# Fitting a nanobody to a TetR family regulator

A largely helical protein surface poses a mixed chemical problem: its nonpolar side chains lie among charged and polar ones, and a binder must cover the former without stranding the latter. Here the target is a TetR family transcriptional regulator and the binder is a nanobody.

Target sequence: MTAKRGRPRNMETQNAILAAAYELLLEHGFAAITVEKIAERAQVSKATIYKWWPNKGAVIMDGYMSAMTARLPVPDTGSVFEDVRIHASNMIQFLTSQDGKAITEIIGEGQSDPGLAVEYRTRYIQPRRREAWGIIEKGVTRGELKSDLDIGLCIDMIYGPVFYRMLVTGEPMDPEFVQRLLDSLFAGIKSK

Starting nanobody: QVQLVESGGGLVQAGGSLRLSCAASGNIFIIQSMGWYRQTPGSQRELVATIGFAFGKFAGNTNYVDSVKGRFTISGDNAKNTVYLQMSSLKPEDTAVYYCNLRSYDIEEGFIYDYWGQGTQVTVSS

The two are predicted to dock like this:
């Protein structure tokens, strides 16, 4: 190891693999993808993919996360209420878009594939919860929210209804839904 | 390991313009975003602007704090791993130390990390 890391070839190869996985996800859906197809699209060997990702779930989820992060910046406006509104609204907009909706299939497949469930929980759910945790924690620190708040439950109350509509009811998640959801939650968690 | 080098700060008269640059180097596998924060003495760092990444490239999805919308523009140069903040119509209230931020996702640990530059001073005289 040598001279400084960051040689363009290795980073370009990893990004090409992630782009290939994501493109195939949008074109064919999760079930139809194999590591072989990803390797072919990215013009690498399967062995090259397995250096960084143990299975197709891992590489596809990292590809999805890479596509998503461009659309879901973590706000820090100084107001927990505004930050949560921005964060939730941006997530809903992405999840309902052509580019973001693939997560529904992945979660569905994960109900009968424990290995896939581990991958989307680790690579997607956990990082998203850490982002939201940070936002809420700042609100507690700044005195905007109750000091004894169960932050994990608060996160579930914000995003649980979103996934419920997306995965179960199919009901719309328009701005009025988001506004009413957050107004109800904020009334319960705002400090006095 | 990850290094962020800011440049382009300085003294400018109100109404003037500056362009900040931040070059990223080091072992960075998955970049979620880069951006700019600013801080005055005695205050917390506040967000100024962010730009998202997809597949190692700037993806064009930008976010700005309300006080700079329409005056500041964040952009990137993929070939140089460099983010820019074009600041126009500068006001004395924009005087601060500006910090470059890079947020990355660590594949092996599953954590999100923030990396910070050392900061560059922007001073807007009236």
């Amino acid at each position: 190891m040598t001279a400084k890391r960051g040689r363009p070839r290795n980073m370009e190869t990893q990004n090409a693999i992630l782009a290939a996985a994501y493109e195939l996800l949008l074109e064919h859906g999760f079930a139809a993808i194999t590591v072989e197809k990803i390797a072919e699209r990215a013009q690498v060997s399967k062995a090259t993919i397995y250096k960084w990702w143990p299975n197709k779930g891992a590489v596809i989820m990292d590809g999805y996360m890479s596509a998503m992060t461009a659309r879901l910046p973590v706000p820090d406006t100084g107001s927990v209420f505004e930050d949560v509104r921005i964060h939730a609204s941006n997530m809903i907009q992405f999840l309902t878009s052509q580019d973001g909706k693939a997560i529904t299939e992945i979660i569905g497949e994960g109900q009968s594939d424990p290995g896939l469930a581990v991958e989307y929980r680790t690579r997607y759910i956990q990082p998203r919860r850490r982002e939201a945790w940070g936002i809420i924690e700042k609100g507690v620190t700044r005195g905007e929210l109750k000091s004894d708040l169960d932050i994990g439950l608060c996160i579930d109350m914000i995003y649980g209804p979103v996934f419920y509509r997306m995965l179960v009811t199919g009901e719309p998640m328009d701005p009025e839904f988001v506004q009413r959801l957050l107004d109800s939650l904020f009334a319960g968690i705002k400090s006095k | 390991q990850v290094q962020l080098v800011e440049s382009g700060g300085g003294l400018v008269q109100a109404g003037g313009s500056l362009r900040l640059s931040c070059a990223a180097s080091g072992n960075i596998f998955i970049i979620q975003s880069m951006g700019w924060y600013r801080q005055t003495p005695g205050s917390q760092r506040e967000l100024v602007a962010t730009i998202g990444f997809a597949f190692g490239k700037f993806a064009g999805n930008t976010n700005y704090v309300d006080s700079v919308k329409g005056r500041f523009t964040i952009s990137g140069d993929n070939a140089k791993n460099t983010v820019y903040l074009q600041m126009s119509s500068l006001k004395p209230e924009d005087t601060a130390v500006y910090y470059c931020n890079l947020r990355s996702y660590d594949i092996e640990e599953g954590f999100i990390y923030d990396y910070w530059g050392q900061g560059t001073q922007v001073t807007v005289s009236s």

Residues are numbered sequentially along each chain, not by an antibody scheme. All structures and binding effects come from computational prediction, and none is measured. Each step mutates the parent, meaning the best design so far. The starting nanobody has no reliably modelled position on the target.

## Across the three binding loops

What happens when Phe29 goes to Asp in CDR1 and Gly56 to Tyr in CDR2? The design ranks worse. One mutation trades a ring for a charge and the other adds a ring where there was no side chain, but neither design docks convincingly, so contacts offer no explanation.

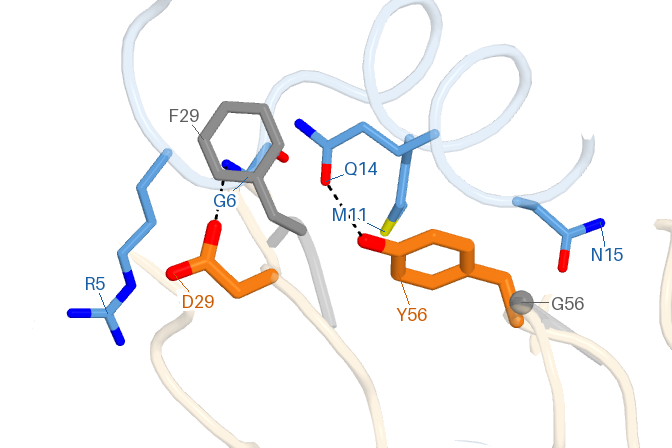
Phe29 to Asp and Gly56 to Tyr near target Met11, Gln14 and Asn15, with old side chains gray, new ones orange and target residues blue. Dashes in these pictures mark polar contacts in a single prediction; a bond that most other predictions lack is treated as absent in the text.

How does Gln32 to Asn in CDR1 fare with Gly110 to Asp in CDR3? The calculation disfavors the pair. A shorter amide and an added acid leave the binding position uncertain, and the starting design remains the parent.

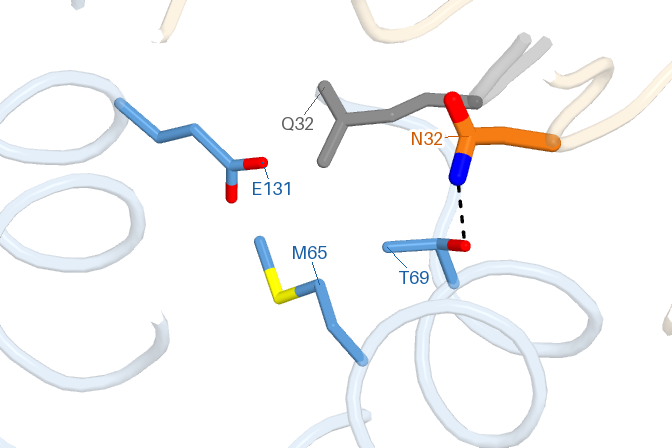
Gln32 to Asn, with target Met65, Thr69 and Glu131.

What of Phe53 to Met and Phe55 to Ala, both in CDR2? This variant also ranks worse and is dropped. The loop gives up two aromatic rings, but without a dependable pose the cost cannot be traced to either.

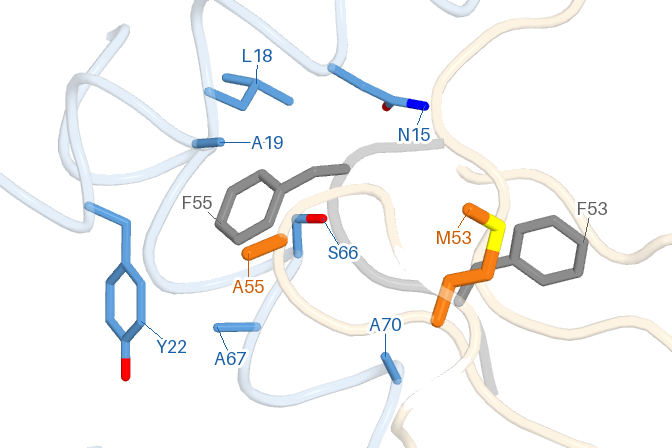
Phe53 to Met and Phe55 to Ala, with target Leu18, Tyr22, Ser66 and Ala70.

What follows from Gln32 to Leu and Gly110 to Arg? The modelled interface improves greatly, and this becomes the parent. A defined pose emerges, with Leu32 resting on target Thr69 and Arg110 lying against target Arg123. The two arginines bring like charges together, so their packing presumably outweighs the repulsion. Neither mutation can be credited alone.

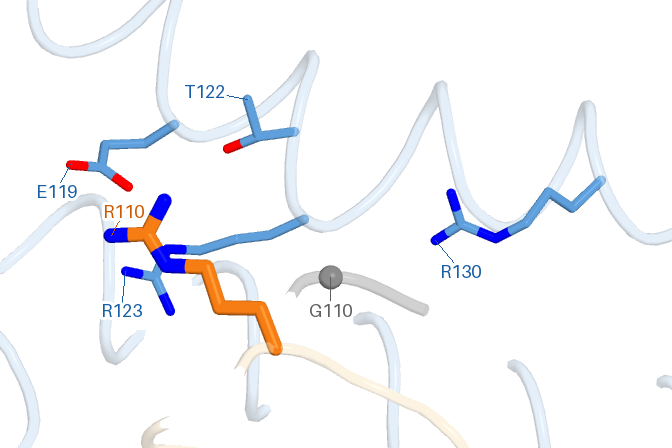
Gly110 to Arg, with target Glu119, Thr122, Arg123 and Arg130.

## CDR1, CDR2 and the neighboring CDR3

How does the new parent take Phe29 to Ala and Ala54 to Val? The pair ranks better and is carried forward. Ala29 only grazes target Met11, as the ring did. Val54 brushes target Ala70, where alanine also reached Ser66. Meanwhile Leu32 gains packing against target Ser66, so the benefit may come from a small adjustment in fit.

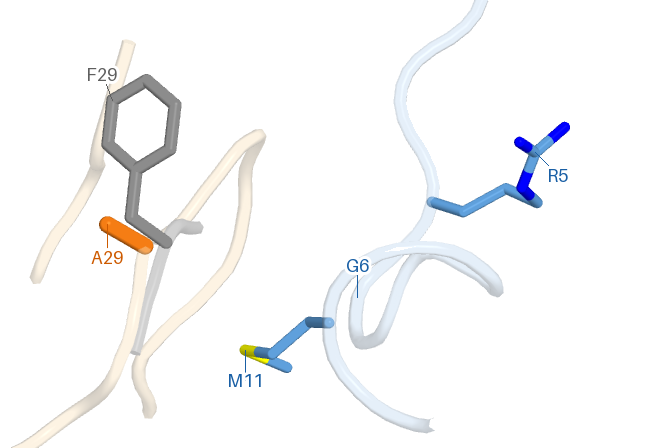
Phe29 to Ala, with target Arg5, Gly6 and Met11.

What do Gly26 to Leu in CDR1 and Tyr105 to Arg in CDR3 do? They are predicted to impair binding severely, and the parent stays. Gly26 has no consistent partner, whereas Tyr105 hydrogen-bonds to target Asp62 and packs against it and Met65. Arginine might seem a match for that acid, yet the variant has no reliable pose. Losing the ring is a plausible cause, though Leu26 may contribute.

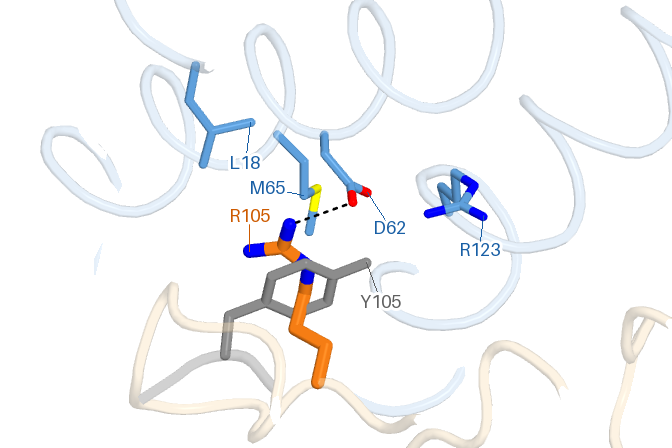
Tyr105 to Arg, with target Leu18, Asp62, Met65 and Arg123.

What comes of Phe53 to Asn with Val54 to Pro? The calculation favors this design, which becomes the parent. Phe53 only skims target Ser66 and Ala70, and Asn53 still skims Ala70. At position 54, light contact moves from target Ala70 to Ser66 and Ala67. Such marginal contacts do not explain the gain.

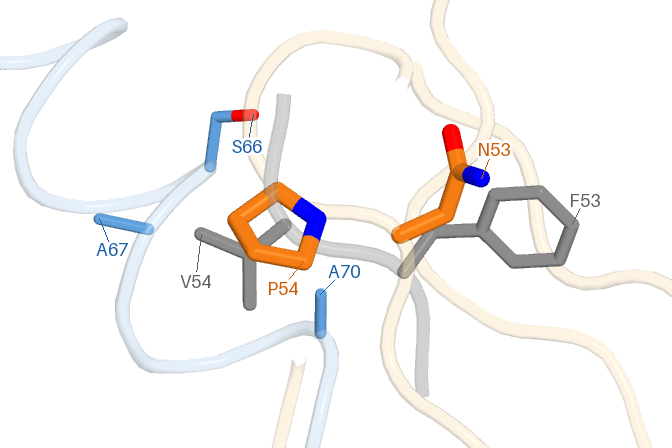
Phe53 to Asn and Val54 to Pro, with target Ser66, Ala67 and Ala70.

And Pro54 back to Val, on its own? The modelled interface improves again, and valine is kept. It returns to brushing target Ala70, while the binder's framework residue Asn61 gains a hydrogen bond to the backbone of target Arg71. Releasing proline's backbone constraint may let the loop settle. This design differs from the parent of two steps ago only by Asn53, so that mutation is beneficial by itself.

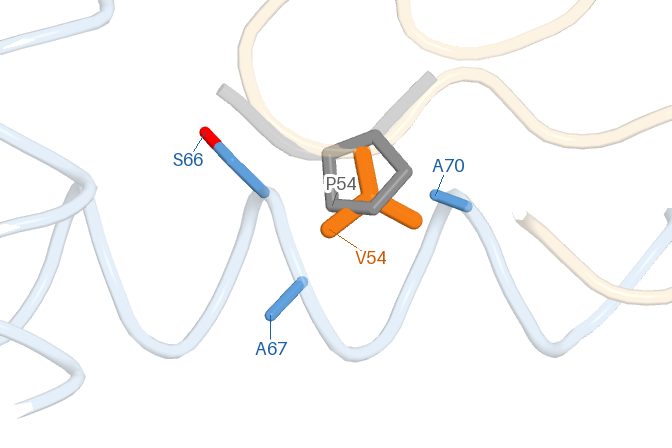
Pro54 to Val, with target Ser66, Ala67 and Ala70.

What is the effect of Asn53 to Arg with Arg110 to Gly? The variant ranks far worse and is set aside. Position 53 keeps its faint contact with target Ala70. Arg110, however, packs on target Arg123, hydrogen-bonds to Thr122 and makes a backbone hydrogen bond with Arg130, while glycine keeps only a glancing touch on Arg130. That loss is the likelier cause, although the mutations are not separated.

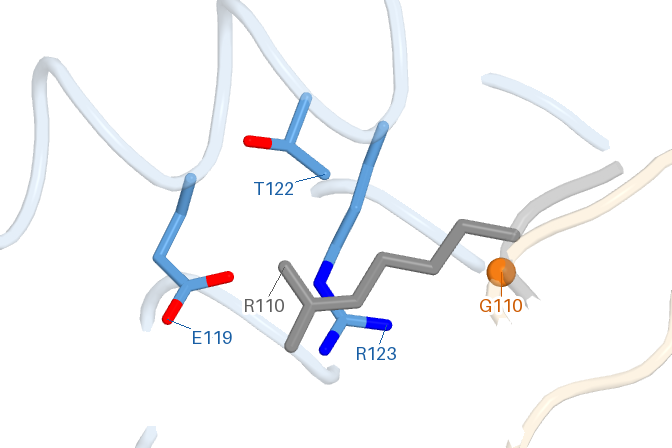
Arg110 to Gly, with target Glu119, Thr122 and Arg123.

## Positions 32, 55 and 56

How do Leu32 to Asn and Phe55 to Leu fare together? The modelled interface deteriorates sharply, so neither is kept. Asn32 hydrogen-bonds to target Thr69 and packs on Thr69 and Ala70, but loses Ser66. Phe55 lies against target Leu18, Ala19, Tyr22, Gly63 and Ala67, of which leucine retains only Ala19 and Tyr22. The pose shifts: binder Ile107 gains target Asp62, while binder Asn63 leaves target Pro73. The new hydrogen bond apparently cannot repay the lost packing.

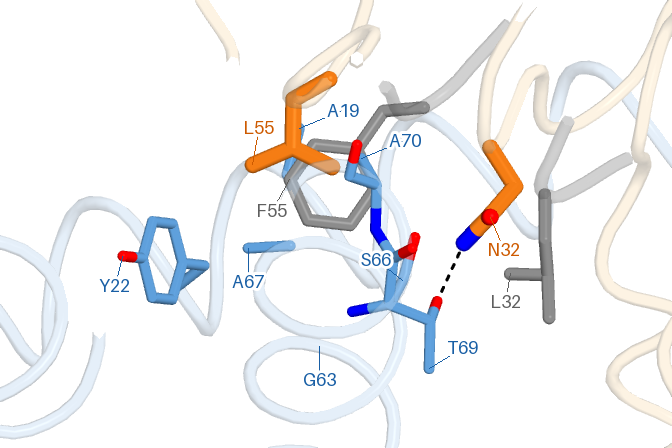
Leu32 to Asn and Phe55 to Leu, with target Ala19, Tyr22, Ser66 and Thr69.

What does Gly56 to Asn do alone? It is strongly disfavored, and glycine stays. Gly56 passes close to target Asn15 with little contact, yet the variant no longer docks reliably. There may be no room for a side chain, or the loop may need glycine's backbone freedom. Either would fit the earlier result with Tyr56.

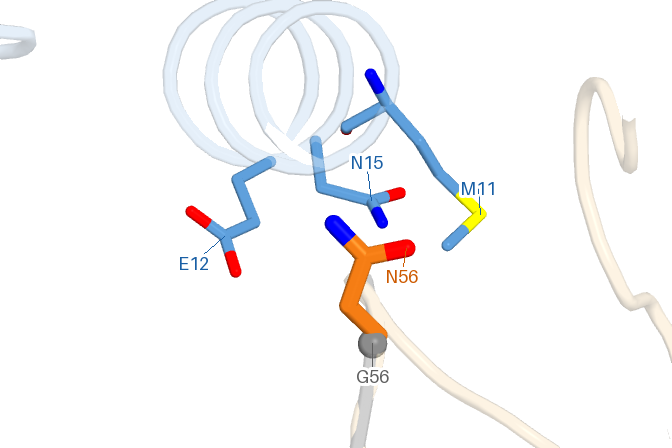
Gly56 to Asn, with the variant overlaid on the parent's pose beside target Met11, Glu12 and Asn15.

And Phe55 to Leu without a second mutation? It ranks far worse and is discarded. Leucine still meets target Leu18, Ala19 and Tyr22 but no longer reaches Gly63 and Ala67. Being nonpolar thus seems insufficient: the longer, flat ring probably matters because it spans both helical stretches.

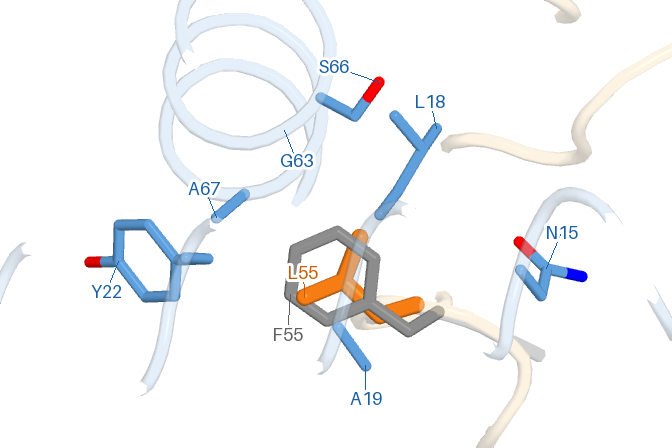
Phe55 to Leu, with target Leu18, Ala19, Tyr22, Gly63 and Ala67.

## CDR3 and position 29

What results from Ala29 to Met with Tyr105 to Asp? Predicted binding suffers heavily, and the parent is retained. With no trustworthy pose, both Ala29's light touch on target Met11 and Tyr105's contacts with target Asp62 and Met65 disappear. Aspartate would put like charge beside Asp62, but since the arginine variant also ranks far worse, the missing phenol ring is the simpler shared explanation. Met29's part is unresolved.

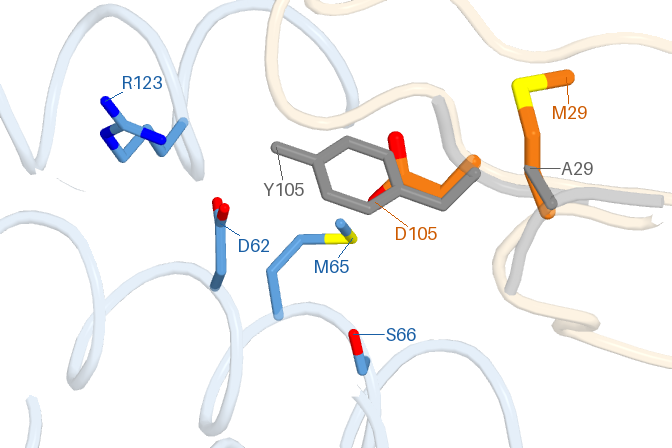
Ala29 to Met and Tyr105 to Asp, with the variant overlaid on the parent's pose beside target Asp62, Met65 and Ser66.

What about Arg103 to Lys and Arg110 to Ile, both in CDR3? The ranking is essentially unchanged, and the parent stays. Lys103 does not maintain Arg103's salt bridge with target Glu131. Ile110 packs on target Thr122 and Arg123, giving up the hydrogen bonds but also the repulsion, and binder Phe55 gains target Ser66. Gains and losses may cancel. Alongside the glycine result, this suggests that position 110 needs bulk more than charge.

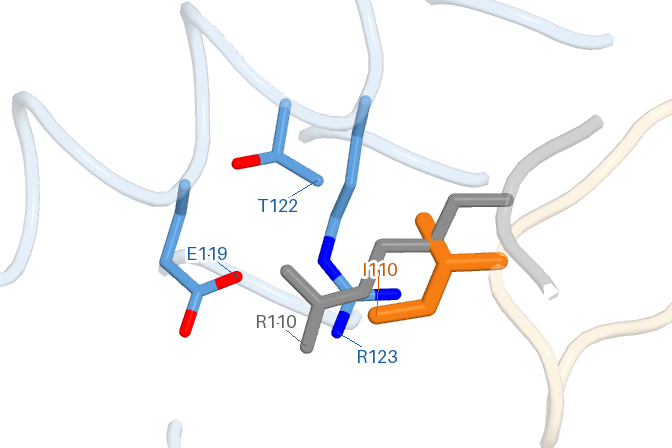
Arg110 to Ile, with target Glu119, Thr122 and Arg123.

## Position 55 and CDR1

How does the design respond to Phe55 to Trp? The calculation strongly disfavors it, and phenylalanine is kept. The pose shifts, taking Trp55 away from the patch around target Leu18 and Tyr22. It instead packs on target Arg129 and makes a backbone hydrogen bond with Gln126, while binder Arg110 loses its backbone bond with target Arg130. The larger ring probably does not fit the original niche.

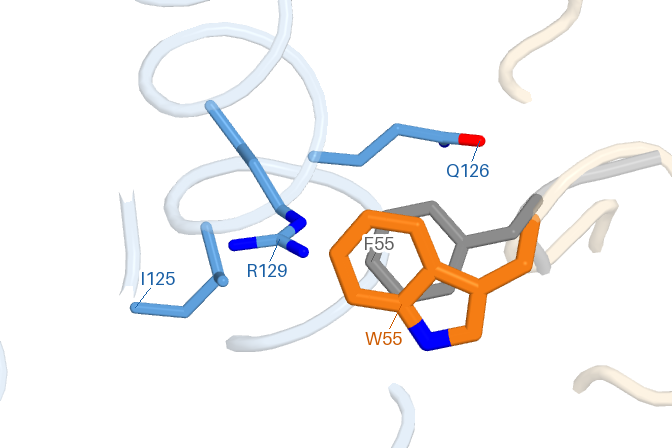
Phe55 to Trp, with the parent overlaid on the variant's pose beside target Ile125, Gln126 and Arg129.

What happens with Asn27 to Tyr in CDR1 and Phe55 to Thr? The design ranks far worse and is not carried forward. Asn27 hydrogen-bonds to and packs on target Arg7, whereas tyrosine lies against Arg5 and Gly6. Thr55 retains only target Ala19, and binder Asn61 loses its bond to the target Arg71 backbone. Shrinking position 55 could account for much of this, as leucine suggests, but Tyr27 is not tested alone.

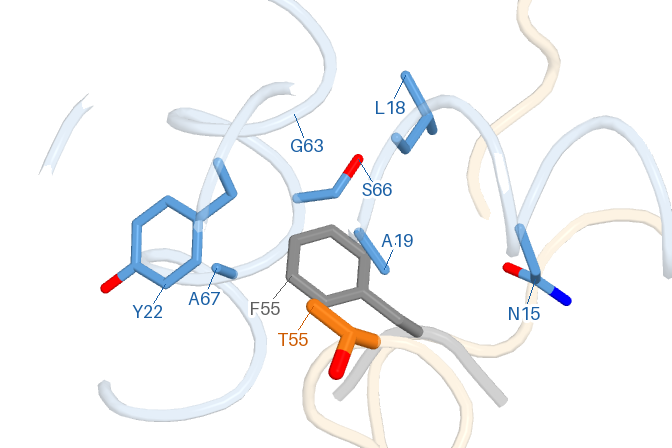
Phe55 to Thr, with target Leu18, Ala19, Tyr22, Gly63 and Ala67.

## The whole interface

The best design is the parent obtained when Pro54 returns to Val. It carries Phe29 to Ala, Gln32 to Leu, Phe53 to Asn, Ala54 to Val and Gly110 to Arg, ranks far better than the start, and has a confidently predicted interface.

Final nanobody: QVQLVESGGGLVQAGGSLRLSCAASGNIAIILSMGWYRQTPGSQRELVATIGNVFGKFAGNTNYVDSVKGRFTISGDNAKNTVYLQMSSLKPEDTAVYYCNLRSYDIEERFIYDYWGQGTQVTVSS

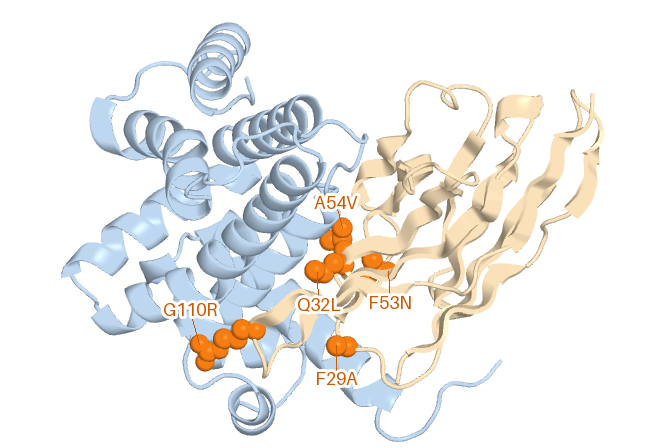
The final complex, with the target pale blue, the binder pale orange and side chains that differ from the start as orange spheres.

The predictions favor phenylalanine at binder position 55, spanning target Leu18, Ala19, Tyr22, Gly63 and Ala67, followed by glycine at 56. Evidence from paired mutations also favors Tyr105 against target Asp62 and Met65, Leu32 on target Ser66 and Thr69, and a substantial side chain at 110, arginine or perhaps isoleucine, against target Thr122 and Arg123. At the rim, they prefer asparagine to phenylalanine at 53 and valine to proline at 54.

Binder Asn27, Ile28, Ile30, Asn61, Asn63, Ile107 and Phe111 complete the modelled interface, though none is tested alone, and Arg103's salt bridge may be dispensable. The calculations argue against shrinking or enlarging Phe55, adding a side chain at 56, stripping 110 to glycine, or exchanging Tyr105 for a charge. Overall, they favor well-fitted packing over extra charge.